The target is a GCN5-like N-acetyltransferase from Halobacteria. The site spans its N-terminal helix, the neighboring beta strands, and the loops and helices around them.

Target sequence: MDPVAAEVEFRLERLEMGDHRALIAIDGSHEEEMDNRPLADGELAGFVATEIDESPPVFDRPDRVIITDIYVREPYRGTRLAHDLVDRATERAREATCTELALEVDIDNSRAIAFYEKRGFETDRRRMMRPVDSS

The binder is a 79-residue miniprotein with a short strand, two helices and a C-terminal tail.

Starting sequence: QKKKKNPENGKDYKLLSEEEVIRILLKLIAKLSRASFIKKNPDAKKALKLLLKLAKIFLSFLKFKKKHGYPFFSYRNEI

A model of the two together, with the target as the first chain:
């Protein structure tokens, strides 16, 4: 028995059963290299991870896609990479018949917030916190 | 996969799904697990080098994904 083949099937089944998806950007790739192997000195350029946020049963709203993580390595900032990653998340939303693409971003992350506003995101809700008097 | 050409330094990138990366990694492992004389087989040596480089990239991806709640890294939304 080939245990590697069994592991491949197990991992593929888990990915296909879950709604977690990720696209990984690898730098140094060229079209002539894409089918056979990554570039020999390739590195992580960025990624986007998404999941489907299903409406609770008591609400009658469509499901939405959540960007759970997005990362662009510094040399690729200011390139199309961040836009391409959001475009792919948008594509997933359309294919899943979700009408919304949502995310969470720290309020002090002004660079990311500016990028998302340019992409048409708007603030949906606020998480509010206060200290308690046990101190 | 379509590539964007708007870099200051001409860099390109290739987009692979997580599933595609895992399948490539497992195919390379299967190839090497069947090789009897890896040290003397040039094709097996190339496969091992590719496996190690792709595994490093995948581990970097997993590291950033798993540490997304850490304020020091701010990498969840580094764009």
């Amino acid at each position: 028995m080939d245990p590697v083949a069994a592991e491949v099937e197990f991992r593929l089944e888990r990915l296909e059963m879950g709604d977690h998806r990720a696209l990984i950007a690898i730098d140094g790739s060229h079209e002539e290299e894409m089918d056979n192997r990554p570039l020999a000195d390739g590195e992580l350029a960025g990624f986007v991870a998404t999941e489907i946020d299903e409406s609770p049963p008591v609400f009658d709203r469509p499901d939405r896609v959540i960007i759970t993580d997005i990362y662009v390595r510094e040399p690729y900032r200011g390139t199309r990479l961040a836009h391409d990653l959001v475009d792919r998340a948008t594509e997933r939303a359309r294919e899943a018949t979700c009408t919304e693409l949502a995310l969470e971003v720290d309020i002090d992350n002004s660079r990311a917030i500016a990028f998302y506003e340019k992409r048409g995101f708007e603030t949906d809700r606020r998480r509010m916190m206060r200290p308690v008097d046990s101190s | 996969q379509k590539k964007k050409k708007n870099p200051e330094n001409g860099k390109d990138y290739k987009l692979l799904s997580e599933e595609e990366v895992i399948r490539i990694l497992l195919k390379l492992i299967a190839k090497l697990s069947r090789a009897s004389f890896i040290k003397k087989n040039p094709d097996a040596k190339k496969a091992l080098k590719l496996l190690l480089k792709l595994a490093k990239i995948f581990l970097s991806f997993l590291k950033f994904k798993k540490k997304h709640g850490y304020p020091f890294f701010s990498y969840r939304n580094e764009i």

Every structure and binding effect described here is predicted by computation, not measured. Mutations are always in the binder, and each round is compared with the working design, the best so far.

Round 1. Binder S33, in the first helix, grazes target V4. What does S33V do?

Result: The mutation is computed to be unfavorable and is dropped. No reliable pose emerges; valine's branched side chain may suit this helical position poorly.

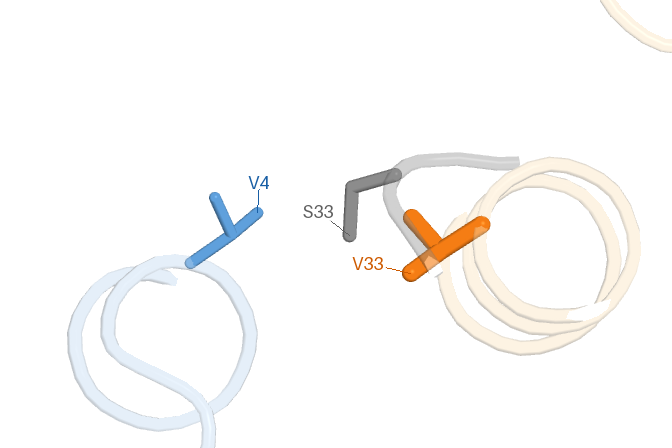
S33V beside target V4, with the old side chain gray, the new one orange and target residues blue. Throughout, dashed lines are the polar contacts of just the one model drawn; only those that persist from model to model count as bonds in the text.

Round 2. Tail residue N77 has no steady target partner. How does N77F fare?

Result: It scores about the same and is not kept. The pose shifts and F77 meets target F115, but binder I79 loses target A82 and F115, suggesting that one hydrophobic contact comes at the expense of others.

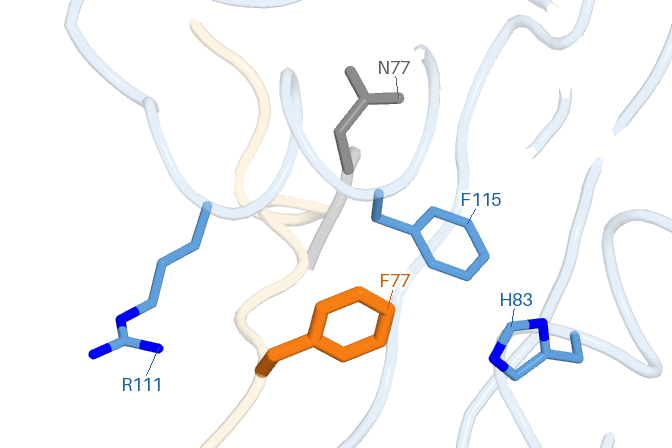
N77F with target H83, R111 and F115, the old binder overlaid on the new pose.

Round 3. Binder E18, at the start of the first helix, hydrogen-bonds to target H20, and both touches target A22 and pairs with its backbone. What follows from E18D?

Result: The variant is far inferior by the score, and E18 stays. There is no dependable pose to inspect. Aspartate keeps the charge but is one carbon shorter, so reach toward target H20 may matter.

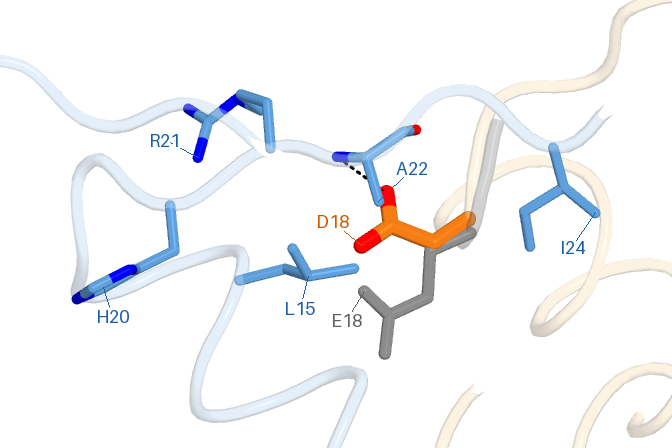
E18D near target L15, H20 and A22.

Round 4. Binder F61, in the second helix, nestles among target A22, I24, L44 and F47; binder R76 has no stable contact. What about F61W+R76K?

Result: The pair is computed to be strongly unfavorable and is discarded. Its placement is uncertain. Tryptophan may overfill the hydrophobic patch, although neither mutation is tested alone.

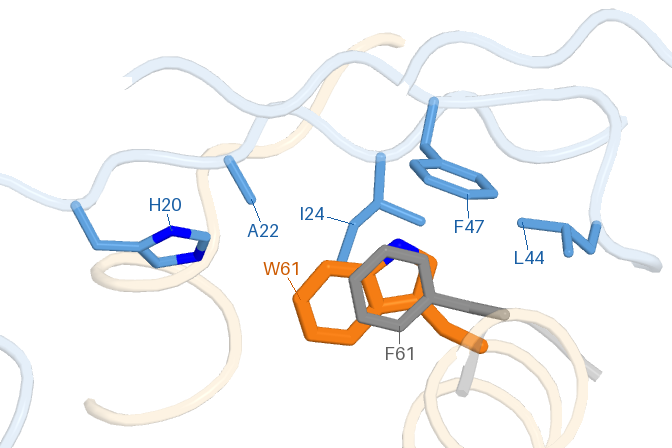
F61W among target A22, I24, L44 and F47.

Round 5. The binder's terminal Q1 only brushes target R88. Does Q1F matter?

Result: The score is essentially unchanged, and Q1 remains. F1 finds no lasting partner. Elsewhere, binder E78 gains a backbone bond to target I70, while binder F64 and K65 lose target L44 and H20, respectively.

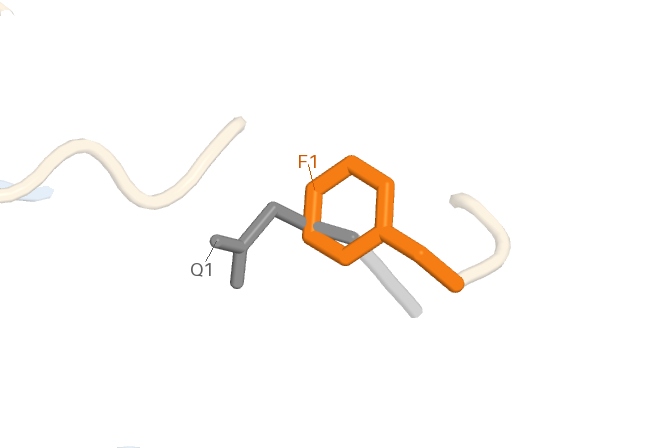
Q1F, with the old binder overlaid on the new pose.

Round 6. Binder L26, in the first helix, touches target V8. The tail's I79 contacts target I70, V72, A82, F115 and Y116, and its backbone bonds to target R111. How does L26F+I79D compare?

Result: The pair is computed to be roughly neutral and is set aside. In a shifted pose, F26 reaches target V4 as well as V8, while D79 disengages. Added helix packing might offset the loss, or the terminal contacts may contribute little.

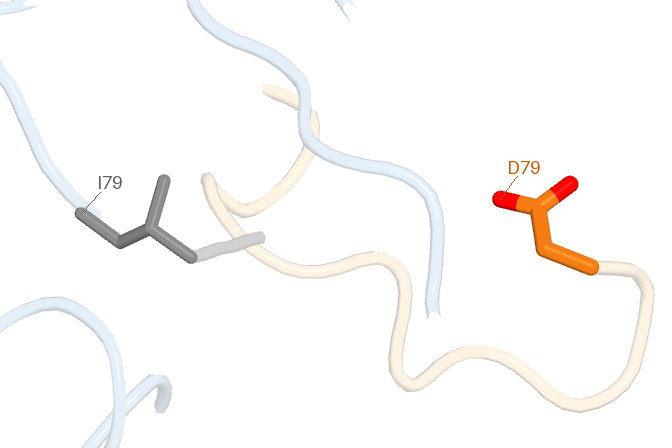
I79D, with the old binder overlaid on the new pose.

Round 7. Binder R34, in the first helix, forms a salt bridge with target D2, as the tail's E78 does with target R77. What does R34E+E78Y bring?

Result: This variant is inferior by the score and is dropped. Y78 lies against target Y71 and makes backbone bonds to target I70 and V72, but E34 has no steady partner. Losing the salt bridges may outweigh the gains, though the mutations cannot be judged separately.

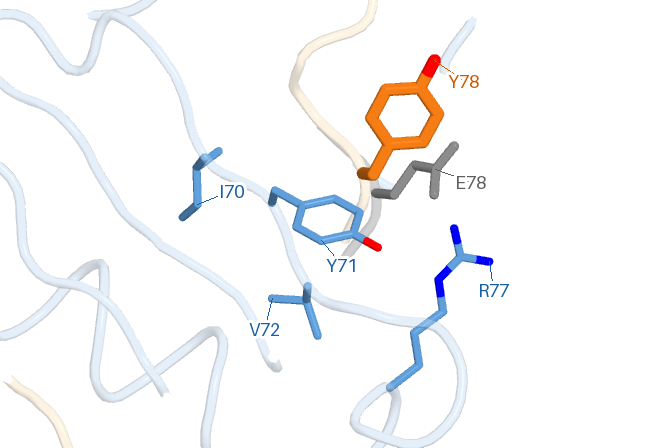
E78Y with target I70, Y71, V72 and R77.

Round 8. Binder E18 still bonds to target H20 and the backbone of target A22. What happens with E18P?

Result: Proline is computed to be highly unfavorable, so E18 stays. No trustworthy pose results. Proline lacks both a backbone NH and a carboxylate; together with E18D, this suggests that the position needs glutamate's particular hydrogen-bonding geometry.

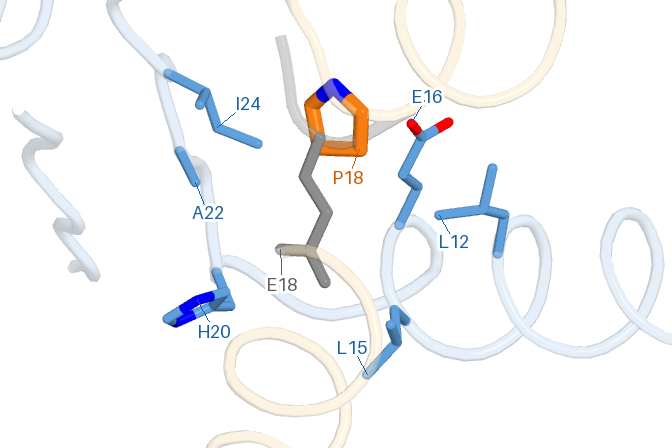
E18P near target L15, H20, A22 and I24.

Round 9. In the binder's strand, L16 pairs its backbone with target I24. What is the effect of L16M?

Result: The variant is superior by the score and becomes the working design. M16 keeps the pairing and adds packing against target I26, probably through its longer, flexible side chain. The pose also shifts: binder Y75 meets target T68 and E104, while target E16 loses both its salt bridge with binder R23 and its like-charge neighbor, binder E19.

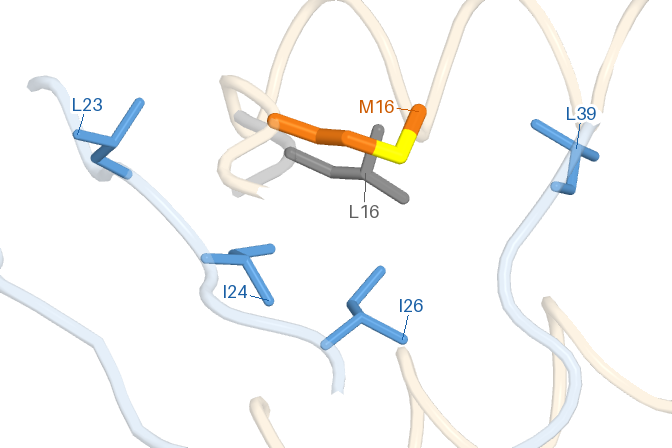
L16M with target L23, I24, I26 and L39.

Round 10. In the second helix, binder I57 rests on target I26, G42, E43 and L44, and binder F64 on target L44, F47 and Y71. How does I57R+F64W fare?

Result: It is far inferior by the score and is discarded. The binder cannot be placed reliably. A charge in a largely nonpolar contact, an oversized ring, or both could be responsible.

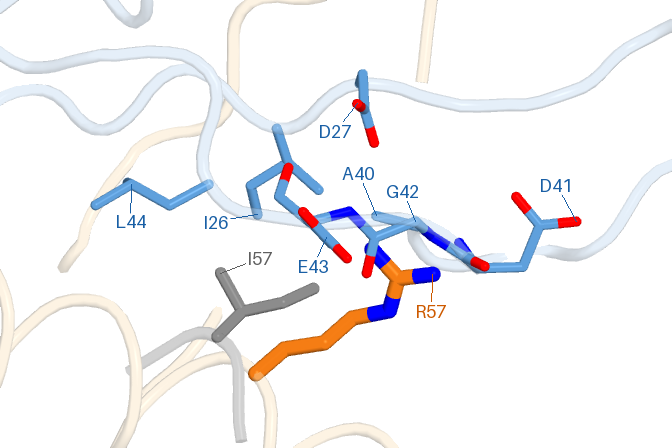
I57R overlaid on the earlier pose, near target I26, G42, E43 and L44.

Round 11. Binder K5 has no steady partner, while binder I79 sits among target I70, V72, A82, A112, F115 and Y116. What comes of K5Q+I79T?

Result: The score holds about level, and neither mutation is kept. Neither new residue engages the target, and the shifted pose loses tail contacts with target I70, E104 and V105. As in round 6, the tail's packing appears dispensable.

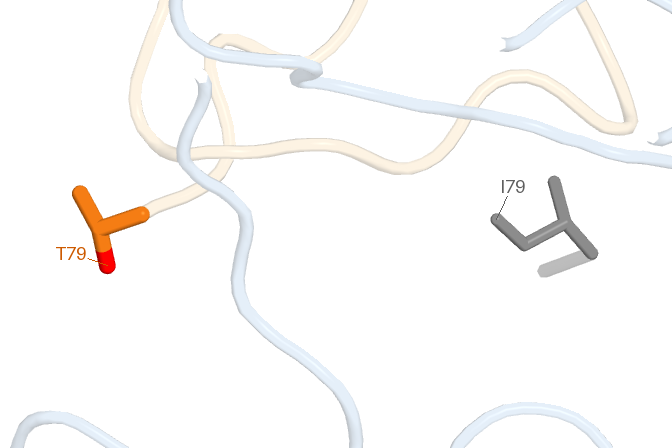
I79T, with the old binder overlaid on the new pose.

Round 12. Binder Y13, in the strand, lies against target Y76 and L81 and hydrogen-bonds to target D84. What does Y13V do?

Result: Valine is computed to be unfavorable, and Y13 stays. The pose shifts, with V13 touching target A25, D27, A45 and Y76. These contacts apparently cannot replace the ring's reach to target L81 and the hydrogen bond to D84.

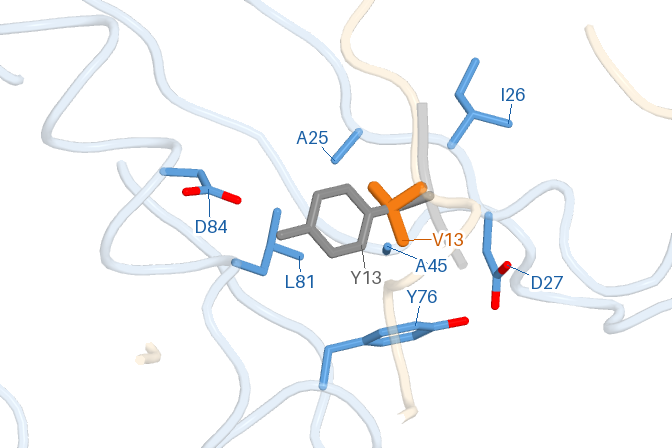
Y13V with target A25, D27, A45, Y76, L81 and D84.

Round 13. Binder L62, in the second helix, leans on target E7 and R11. How does L62A compare?

Result: The score ranks it inferior, so L62 remains. A62 keeps target E7 but loses R11. Leucine probably covers the nonpolar stretch of that arginine, and a new salt bridge from binder K65 to target D69 does not appear to compensate.

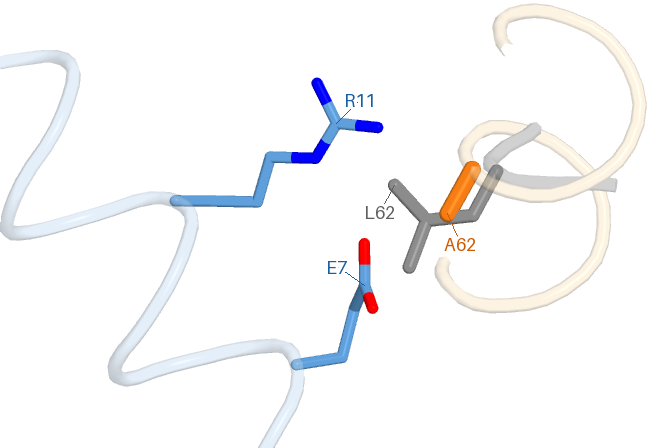
L62A beside target E7 and R11.

Round 14. Binder loop residue E8 skims target G78 and T79, while the strand's L15 contacts target L23, A25 and R88. What about E8D+L15R?

Result: The combination is computed to be very unfavorable and is dropped. No credible pose is found. Arginine would bring positive charge into nonpolar packing beside target R88, a plausible cause that this pair cannot isolate.

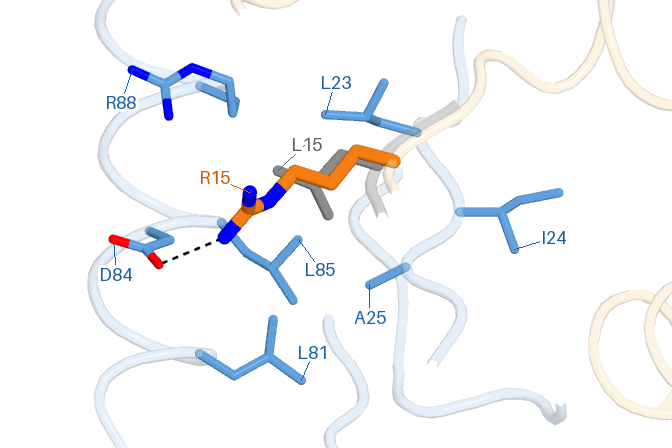
L15R near target L23, A25, D84 and R88.

Round 15. Binder L15 still sits against target L23, A25 and R88. What does L15N do alone?

Result: It is far inferior by the score, and L15 stays. The pose is again unresolved. Asparagine is near leucine in size but polar, so both replacements point toward a need for hydrophobicity here.

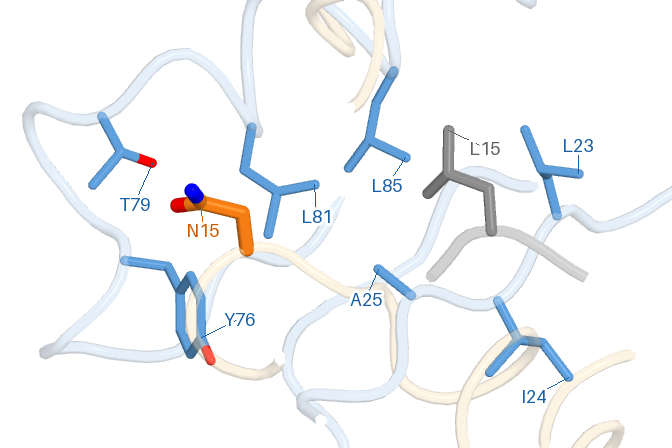
L15N overlaid on the earlier pose, near target L23, A25, L81 and L85.

Round 16. Binder I22, in the first helix, contacts target V8, R11 and L12; binder K53, in the second, touches target D41. What follows from I22L+K53R?

Result: The pair is computed to be strongly favorable and joins L16M in the working design. L22 keeps the same partners, while R53 lies against target L39. Binder R23 gains packing with target L12, and binder L26 with target A5 and E9. Binder K65 moves away from the like charge of target R14, and binder Y75 leaves target T68 and E104. Leucine may seat the helix more snugly, and arginine may reach the target loop better, but neither can be credited alone.

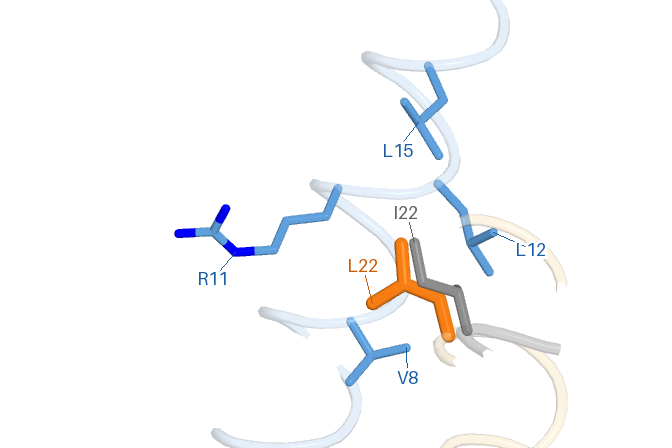
I22L with target V8, R11, L12 and L15.

Round 17. Binder N6 has no regular partner, and the strand's K14 pairs its backbone with target I26. How does N6D+K14V fare?

Result: It roughly ties the working design and is not adopted. D6 grazes target T79 and R80, and binder M16 loses its packing with target I26. V14 preserves the backbone bond, which likely matters more here than the side chain.

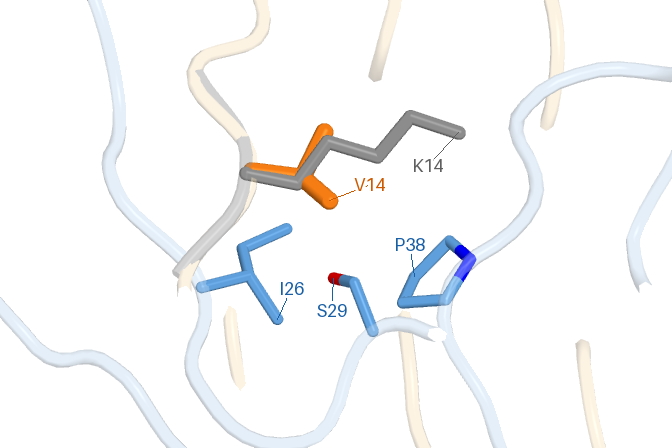
K14V with target I26, S29 and P38.

Round 18. Just before the strand, binder D12 lightly touches target I26, D27, G28 and Y76. What does D12W bring?

Result: The mutation is computed to be about neutral, so D12 stays. W12 forms a backbone bond with target G28 and rests on target G28 and S29. These added contacts do not explain the flat outcome.

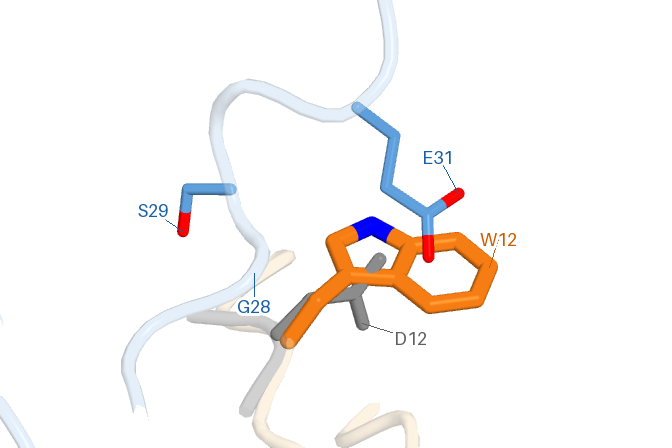
D12W beside target G28, S29 and E31.

Round 19. Binder E78 now makes backbone bonds to target I70 and V72 and touches target Y71. What happens with E78Q?

Result: The score hardly moves, and E78 is retained. Q78 makes the same contacts, which presumably need no negative charge.

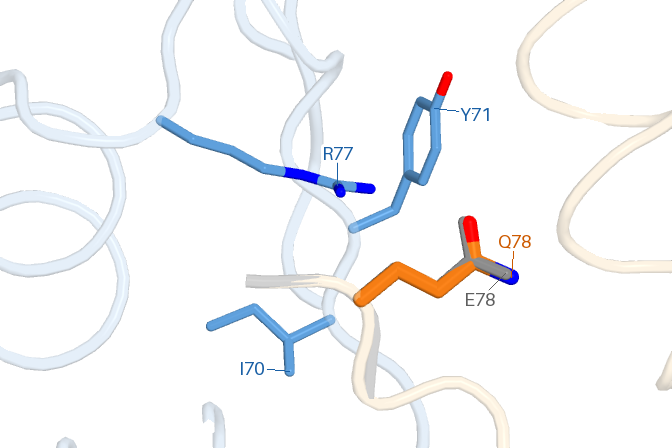
E78Q with target I70, Y71 and R77.

The best design overall comes from round 16 and carries L16M+I22L+K53R. It is far superior to the start by the score, and its interface is predicted with confidence.

Final sequence: QKKKKNPENGKDYKLMSEEEVLRILLKLIAKLSRASFIKKNPDAKKALKLLLRLAKIFLSFLKFKKKHGYPFFSYRNEI

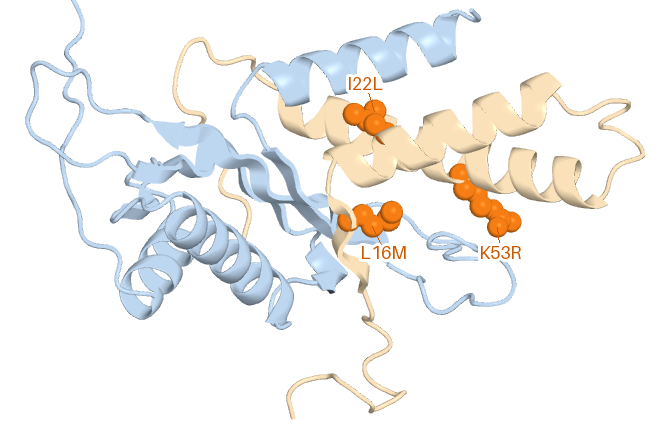
The final complex, with the target pale blue, the binder pale orange and the side chains that differ from the start as orange spheres.

The predictions favor a binder whose strand pairs with the backbone of target I24 and I26. Along that strand, they prefer tyrosine at 13 for target Y76, L81 and D84, hydrophobic leucine at 15 for target A25 and R88, and flexible methionine at 16 for target I26. Just beyond it, they favor glutamate at 18, bonding to target H20 and A22.

In the binder's helices, the modelled interface rests on nonpolar side chains: L22, L26 and L62 against the target's N-terminal helix, and I57, F61 and F64 over the patch formed by target I24, I26, L44 and F47. Leucine at 22 and arginine at 53 are favored as a pair. The binder's termini and positions 12 and 14 tolerate the mutations tried, without predicted gain.

The predictions argue against polar residues at binder position 15, aspartate or proline at 18, smaller side chains at 13 and 62, and valine at 33. Less certainly, because the evidence comes from paired mutations, they also discourage charge at 57, tryptophan at 61 or 64, and giving up the salt bridges to target D2 and R77 together.